Target, a head-tail connector protein from Rhodobacterales: MTQFLVADIKPHLSVPKDDTDNDGIIQGFIAAAEAWVVVYLRRDLDTEFPNRWPEPVRHAVQMIVALWFHNREGVSEGGMTSEVPFGVKDMLAPFRDMGA

Starting design, a 74-residue minibinder: SSEEIEKILKQLEERLEEAIEKGEPDSFEDIVSDLIKVFMEWEKDDGESNKKIISLFKNILQKFKNVFSPAKQN

Folding the sequences together gives this model.
Amino acid sequence: MTQFLVADIKPHLSVPKDDTDNDGIIQGFIAAAEAWVVVYLRRDLDTEFPNRWPEPVRHAVQMIVALWFHNREGVSEGGMTSEVPFGVKDMLAPFRDMGA
Amino acid sequence: SSEEIEKILKQLEERLEEAIEKGEPDSFEDIVSDLIKVFMEWEKDDGESNKKIISLFKNILQKFKNVFSPAKQN
Repeated sequence: MTQFLVADIKPHLSVPKDDTDNDGIIQGFIAAAEAWVVVYLRRDLDTEFPNRWPEPVRHAVQMIVALWFHNREGVSEGGMTSEVPFGVKDMLAPFRDMGA
Repeated sequence: SSEEIEKILKQLEERLEEAIEKGEPDSFEDIVSDLIKVFMEWEKDDGESNKKIISLFKNILQKFKNVFSPAKQN
């Protein structure tokens, strides 16, 4: 189950709605960001939140997709990296299941 | 090349399946990070090869969403 359609993400990437050249790549990054968040939180988010993930978690996914998409496109001066910034991790920290 | 990327993705899928079998959740972070690096560094080719690679990438990533499911952990 996915939390985002490509059309939902494009405005955050500054990609026009009718530009379909990057749809596949964007879908891939959505899948990657959702997977990363699930692993980071160590929670079965789709079972716990079957309709809609909490808004802070959804915002984190959007931020991660934008970061990775722009890094791939070479707009970041920090070079190509898949690291998630501490600010995003800090936003997610209240949702982490630390194995109780 | 698309063939090279496909091979790398399949190796990462094998690593994930081993980590699931052994119950090593710390490995999931390393594997997902490596998958993302491959996708970030992947040089696009023709439309058919691109669709195949993206589909494989998404298929592997979907498995991460289920690694913490109680029904699938048993």

The site was a largely hydrophobic helical face of the target, running from G24 to V39 and flanked by W68, R72 and the M80–S82 loop on one side and by E34, R42 and D46 elsewhere. The binder covered it with its second and third helices. All structures and binding outcomes here were predicted computationally, not measured.

Each round edited the working design, the best so far, and edits were carried forward only if they improved on it.

## Round 1: M40P/K65R

Binder M40 lay against target F29, W68, N71 and M80, while binder K65 formed salt bridges with target E34 and D46. Should these edits be made, the model predicted, recognition of the target would deteriorate sharply. No reliable pose emerged. Proline, which disrupts helices, was the likelier culprit.

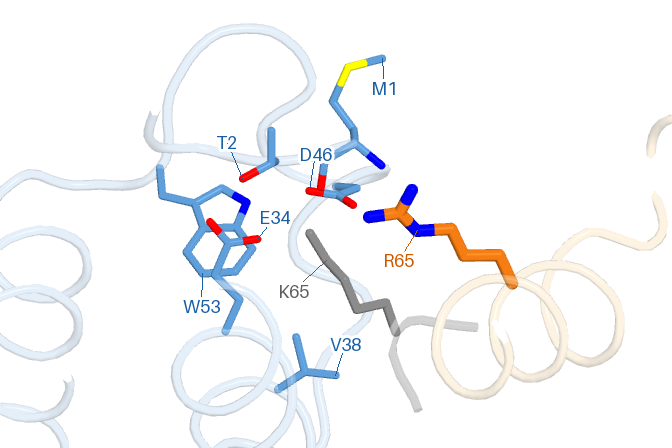
K65R laid onto the earlier pose, with the old side chain gray, the new one orange, and target residues including E34, D46 and W53 blue. These views use one predicted model apiece and draw its polar contacts as dashes; the text counts only contacts that most of the models share.

## Round 2: F39T/F57A

Binder F39 covered target I25, G28 and F29, and binder F57 covered G28 and A32. The predicted consequence was weakened binding. T39 held only target F29, and A57 merely grazed A31. Glycine and alanine leave shallow hollows on a helix, which the rings had probably filled better.

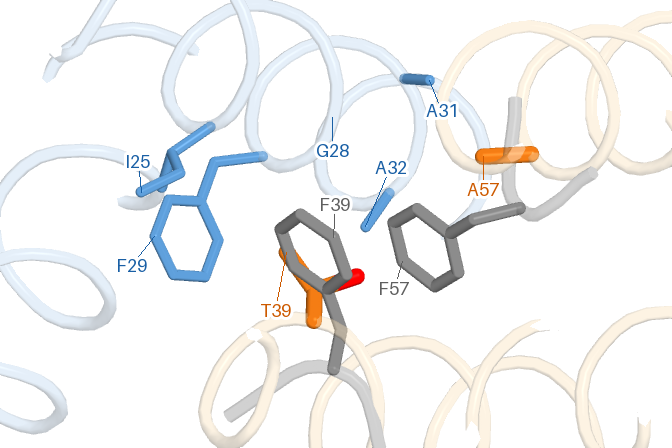
F39T/F57A near target I25, G28, F29, A31 and A32.

## Round 3: E29D/F39L

Binder E29 leaned on target V39, and F39 was the ring over target I25, G28 and F29. As a result of these edits, predicted affinity was lost. The shorter D29 hardly reached target V39, L39 let go of I25, and binder D26 lost its salt bridge to target R42. Reduced reach may have mattered at either position.

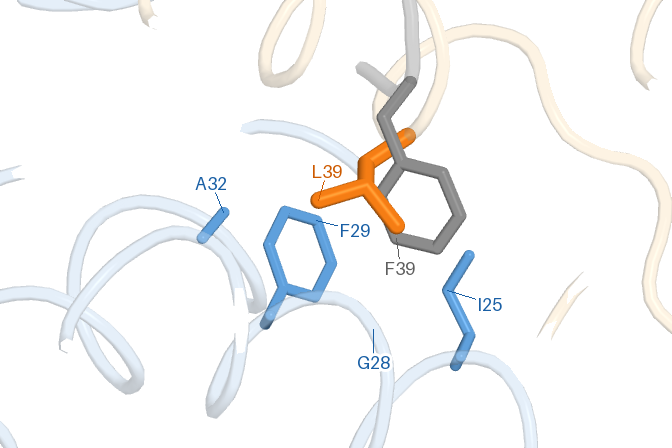
F39L beside target I25, G28 and F29.

## Round 4: F28M/E41Q

Binder F28 rested on target V39, and binder E41 on target M80. For this variant, binding was expected to be weaker than the working design's. M28 only brushed the valine, and Q41 found no lasting partner. A flexible methionine may have covered the valine less well than a ring.

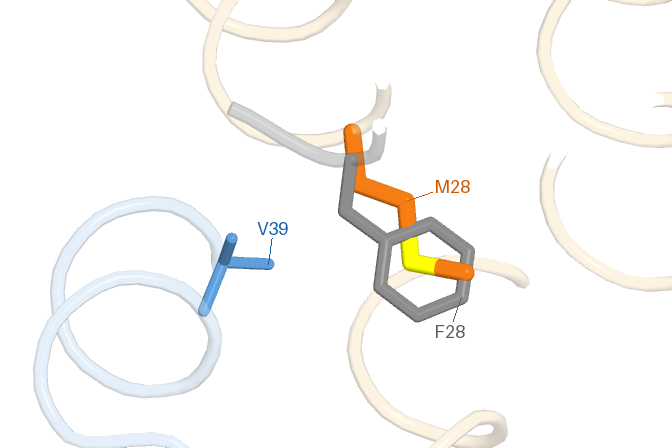
F28M beside target V39.

## Round 5: F57Y/F64Y

Binder F57 sat over target G28 and A32, and binder F64 over A35 and V39. Binding was modelled for the double tyrosine variant, and the edits hurt it badly. Y57 hydrogen-bonded to the target's G28 backbone but left A32, while Y64 added target W36. Binder I36 lost that same tryptophan. Hydroxyls are costly to bury and may have disturbed the close nonpolar fit.

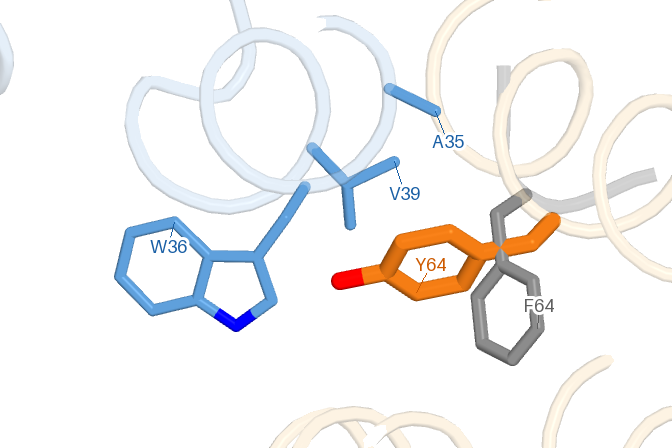
F64Y near target A35, W36 and V39, with the old binder laid onto the new pose.

## Round 6: Q62I/F64M

Binder Q62 skimmed target M1, and binder F64 contacted A35 and V39. With these edits, recognition was predicted to deteriorate greatly. I62 made no stable contact, and M64 scarcely met target V39. Since Q62 had touched so little, the missing ring seemed the more plausible cause.

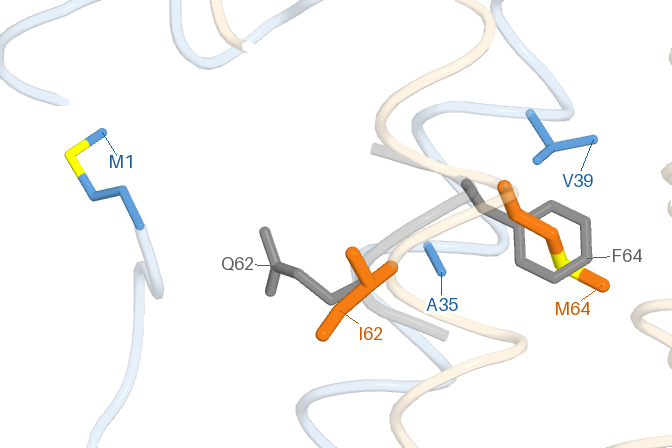
Q62I/F64M near target M1, A35 and V39.

## Round 7: M40F/K65E

Binder M40 nestled among target F29, W68, N71 and M80, and binder K65 paired with target E34 and D46. The computed consequence was severely weakened binding. The variant had no trustworthy pose. A rigid ring may not have fitted the methionine's pocket, and glutamate would be expected to repel the target's acids. Either could have sufficed.

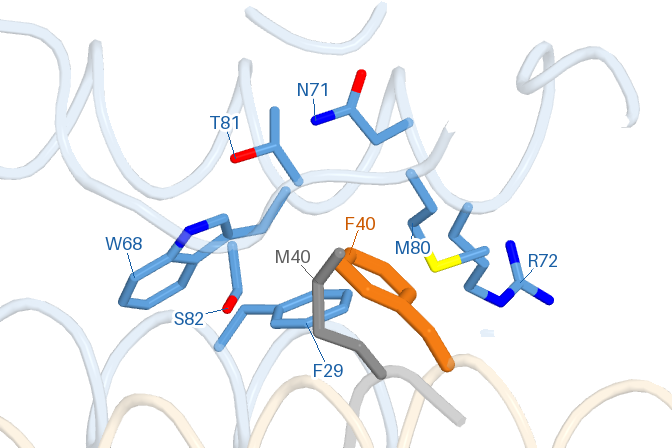
M40F with target F29, W68, N71, R72 and M80.

## Round 8: K37Q/K65R

Binder K37 only grazed target S82. Binder K65, besides its salt bridges, touched target W53 and hydrogen-bonded to the M1 backbone. As a result of the edits, predicted affinity was gained, and this became the working design.

Q37 hydrogen-bonded to target S82, including its backbone. R65 kept the lysine's partners and also lay against target E34. Glutamine's amide plausibly suited the exposed loop, and arginine the acidic patch, though their contributions could not be separated. Arginine's presence here further implicated the proline in round 1.

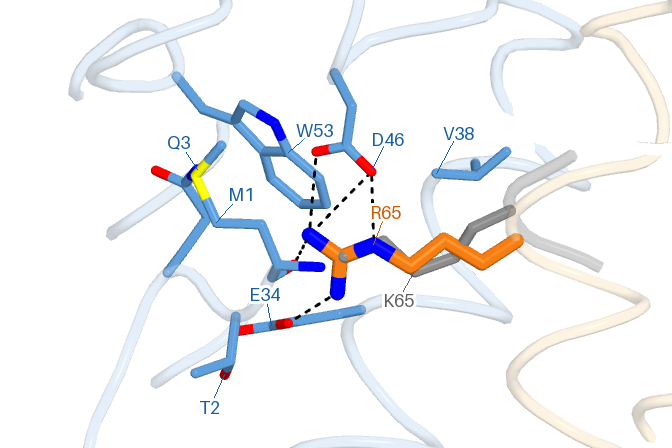
K65R among target M1, E34, D46 and W53.

## Round 9: F28Y/V32I

Binder F28 and V32 both rested against target V39. We expected this variant to bind more strongly than the working design, which it therefore replaced.

Y28 kept the ring's contact, while I32 spanned target A35, W36 and V39. Isoleucine's extra carbon probably filled spare room on this hydrophobic surface, although neither edit was tried alone.

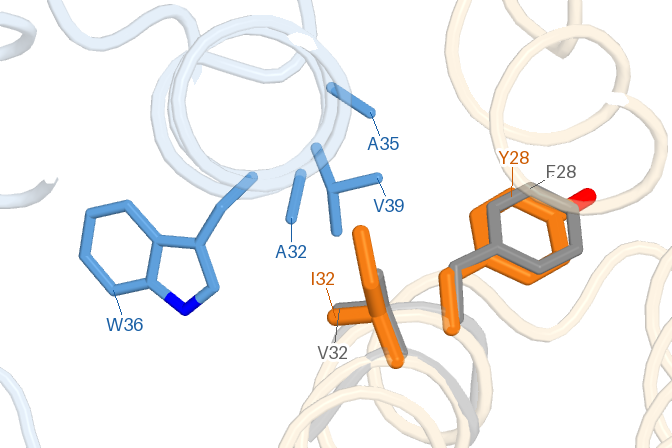
F28Y/V32I against target A35, W36 and V39.

## Round 10: F39Y/L61A

Binder F39 covered target I25, G28 and F29, and binder L61 lay across A31, A32 and A35. When binding was computed, these edits hurt it. Y39 traded packing against target I25 for a hydrogen bond to its backbone, and binder W42 and K44 also left I25. A61 retained only target A35. The new polar bond apparently did not repay the lost hydrophobic cover.

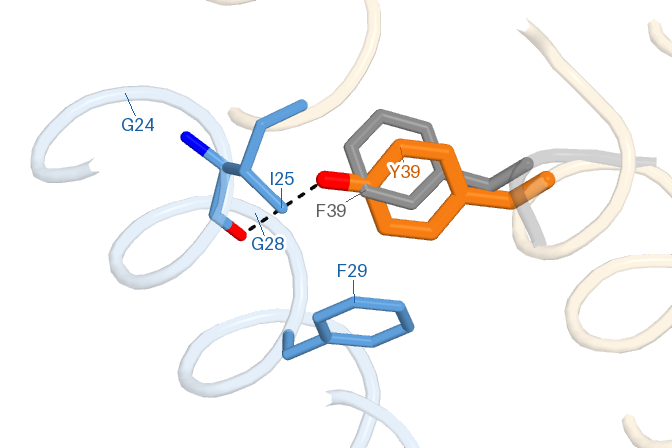
F39Y near target I25, G28 and F29.

## Round 11: I32L/D45R

Binder I32 spanned target A35, W36 and V39, whereas binder D45, in a loop, had no consistent partner. Should the pair be introduced, recognition was forecast to deteriorate. L32 lost target A35, binder I36 lost W36, and R45 remained unengaged. Leucine matches isoleucine in size, so the position of the branch may have mattered.

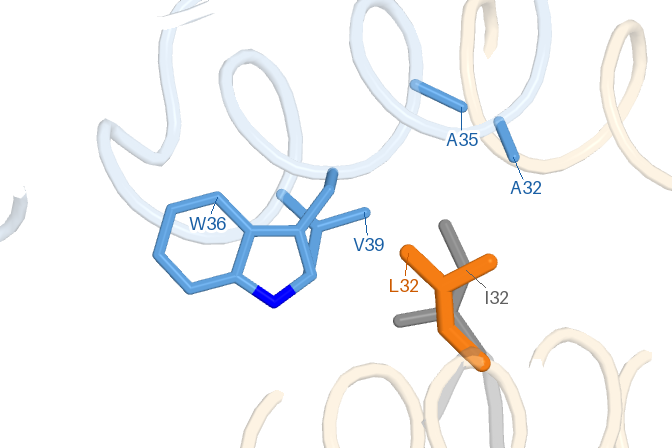
I32L beside target A35, W36 and V39.

## Round 12: M40P/L61A

Binder M40 by now touched target F29, W68, N71, R72 and the M80–S82 loop, while binder L61 covered A31, A32 and A35. The modelled consequence was greatly weakened binding. The pose shifted, leaving P40 against only target I25 and R72, and A61 against A35. L61A had accompanied a smaller loss in round 10, so suspicion again fell on proline.

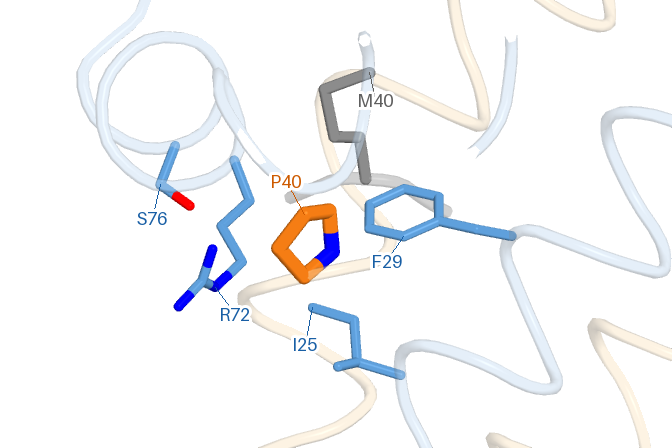
M40P near target I25, F29 and R72, with the old binder laid onto the new pose.

## Round 13: K58R/F64W

Binder K58 hydrogen-bonded to target Q27, and binder F64 touched V39. As a result of the edits, predicted affinity fell. R58 rested against Q27 without the hydrogen bond, and W64 reached nothing new. The missing bond or the extra bulk could have been responsible.

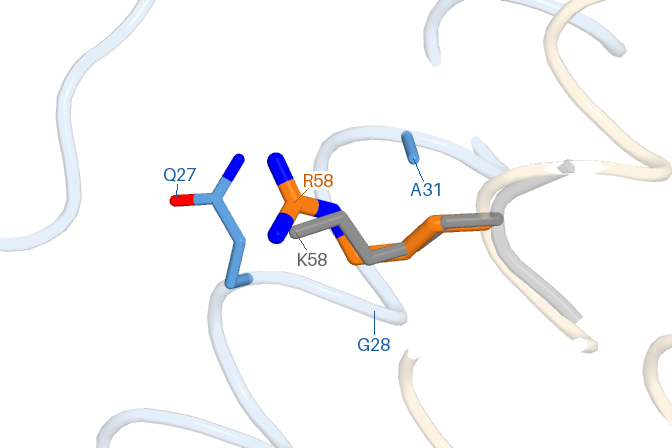
K58R near target Q27, G28 and A31.

## Round 14: P25A/F39V

Binder P25 lay against target R42, and binder F39 against I25, G28 and F29. For this variant, we expected weaker binding than the working design's. V39 kept the ring's partners, but A25 hardly met R42, and salt bridges broke from binder D26 to target R42 and from binder E29 to target R96. Proline near the start of this helix may have helped position those acids.

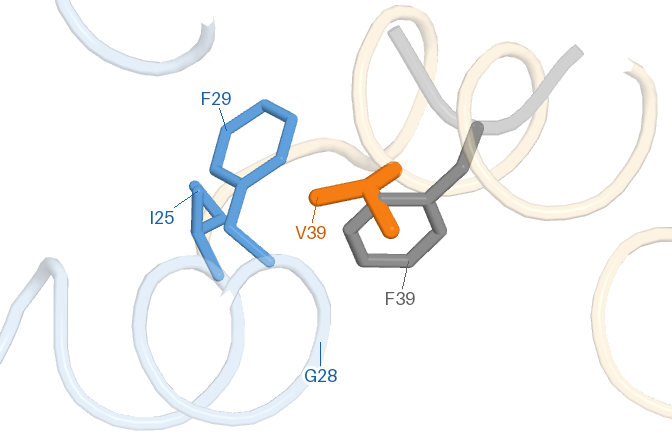
F39V against target I25, G28 and F29.

## Round 15: D26Q/F57Q

Binder D26 formed a salt bridge with target R42, and binder F57 covered G28 and A32. Binding was evaluated in the model, and the glutamines hurt it. Q26 only brushed R42, and Q57 had no persistent contact. A neutral amide could presumably replace neither a charge nor a nonpolar ring.

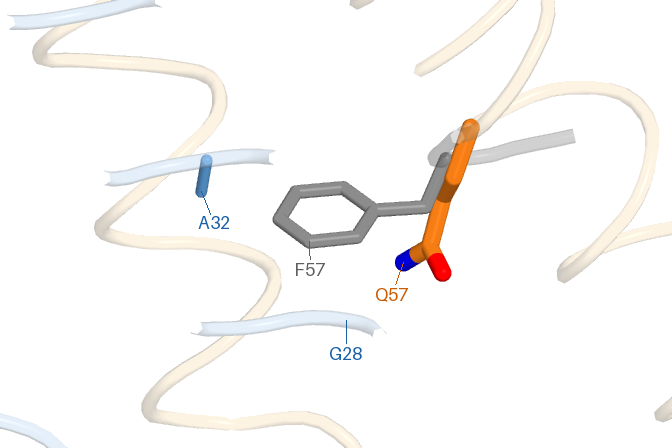
F57Q near target G28 and A32.

## Round 16: K44W/L61W

Binder K44 touched target I25, and binder L61 covered A31, A32 and A35. With both tryptophans in place, recognition was predicted to deteriorate. W44 added target G24 and W61 kept the leucine's partners, but binder I36 lost target A32, W42 lost I25, and F39 lost its backbone hydrogen bond to R72. The large rings may have crowded their neighbours.

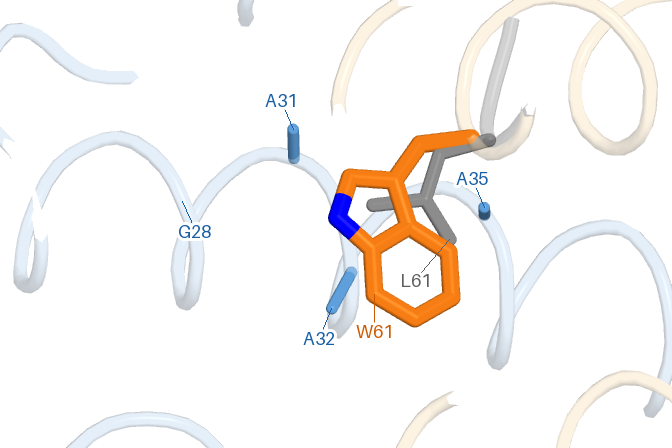
L61W over target A31, A32 and A35.

## The final design and the target's preferences

The best design came from round 9 and carried F28Y/V32I/K37Q/K65R. It had a confidently modelled interface and was predicted to bind better than the start.

Final sequence: SSEEIEKILKQLEERLEEAIEKGEPDSYEDIISDLIQVFMEWEKDDGESNKKIISLFKNILQKFRNVFSPAKQN

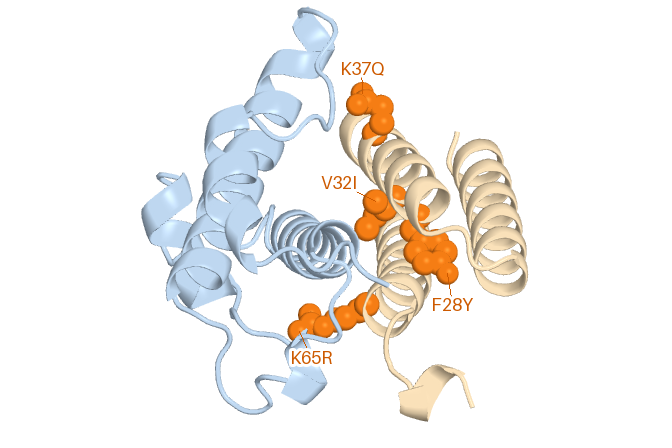
The final complex, with the target pale blue, the binder pale orange and the side chains that differ from the start as orange spheres.

Because edits came in pairs, preferences at single positions remain inferences. The predictions favored a closely fitted hydrophobic core: binder phenylalanines at 39 and 57 over target G28, leucine at 61 over the target's alanines, and isoleucine at 32, an aromatic ring at 28 and phenylalanine at 64 around target V39. They also favored methionine at binder position 40, in the pocket by target F29 and W68.

At the rim, they favored complementary polar groups on the binder: Q37 for the target's S82 loop, R65 for E34 and D46, D26 for R42, and K58 for Q27. They argued against proline at 40, an acid at 65, smaller core side chains, and added hydroxyls or tryptophan bulk at 39, 57, 61 or 64.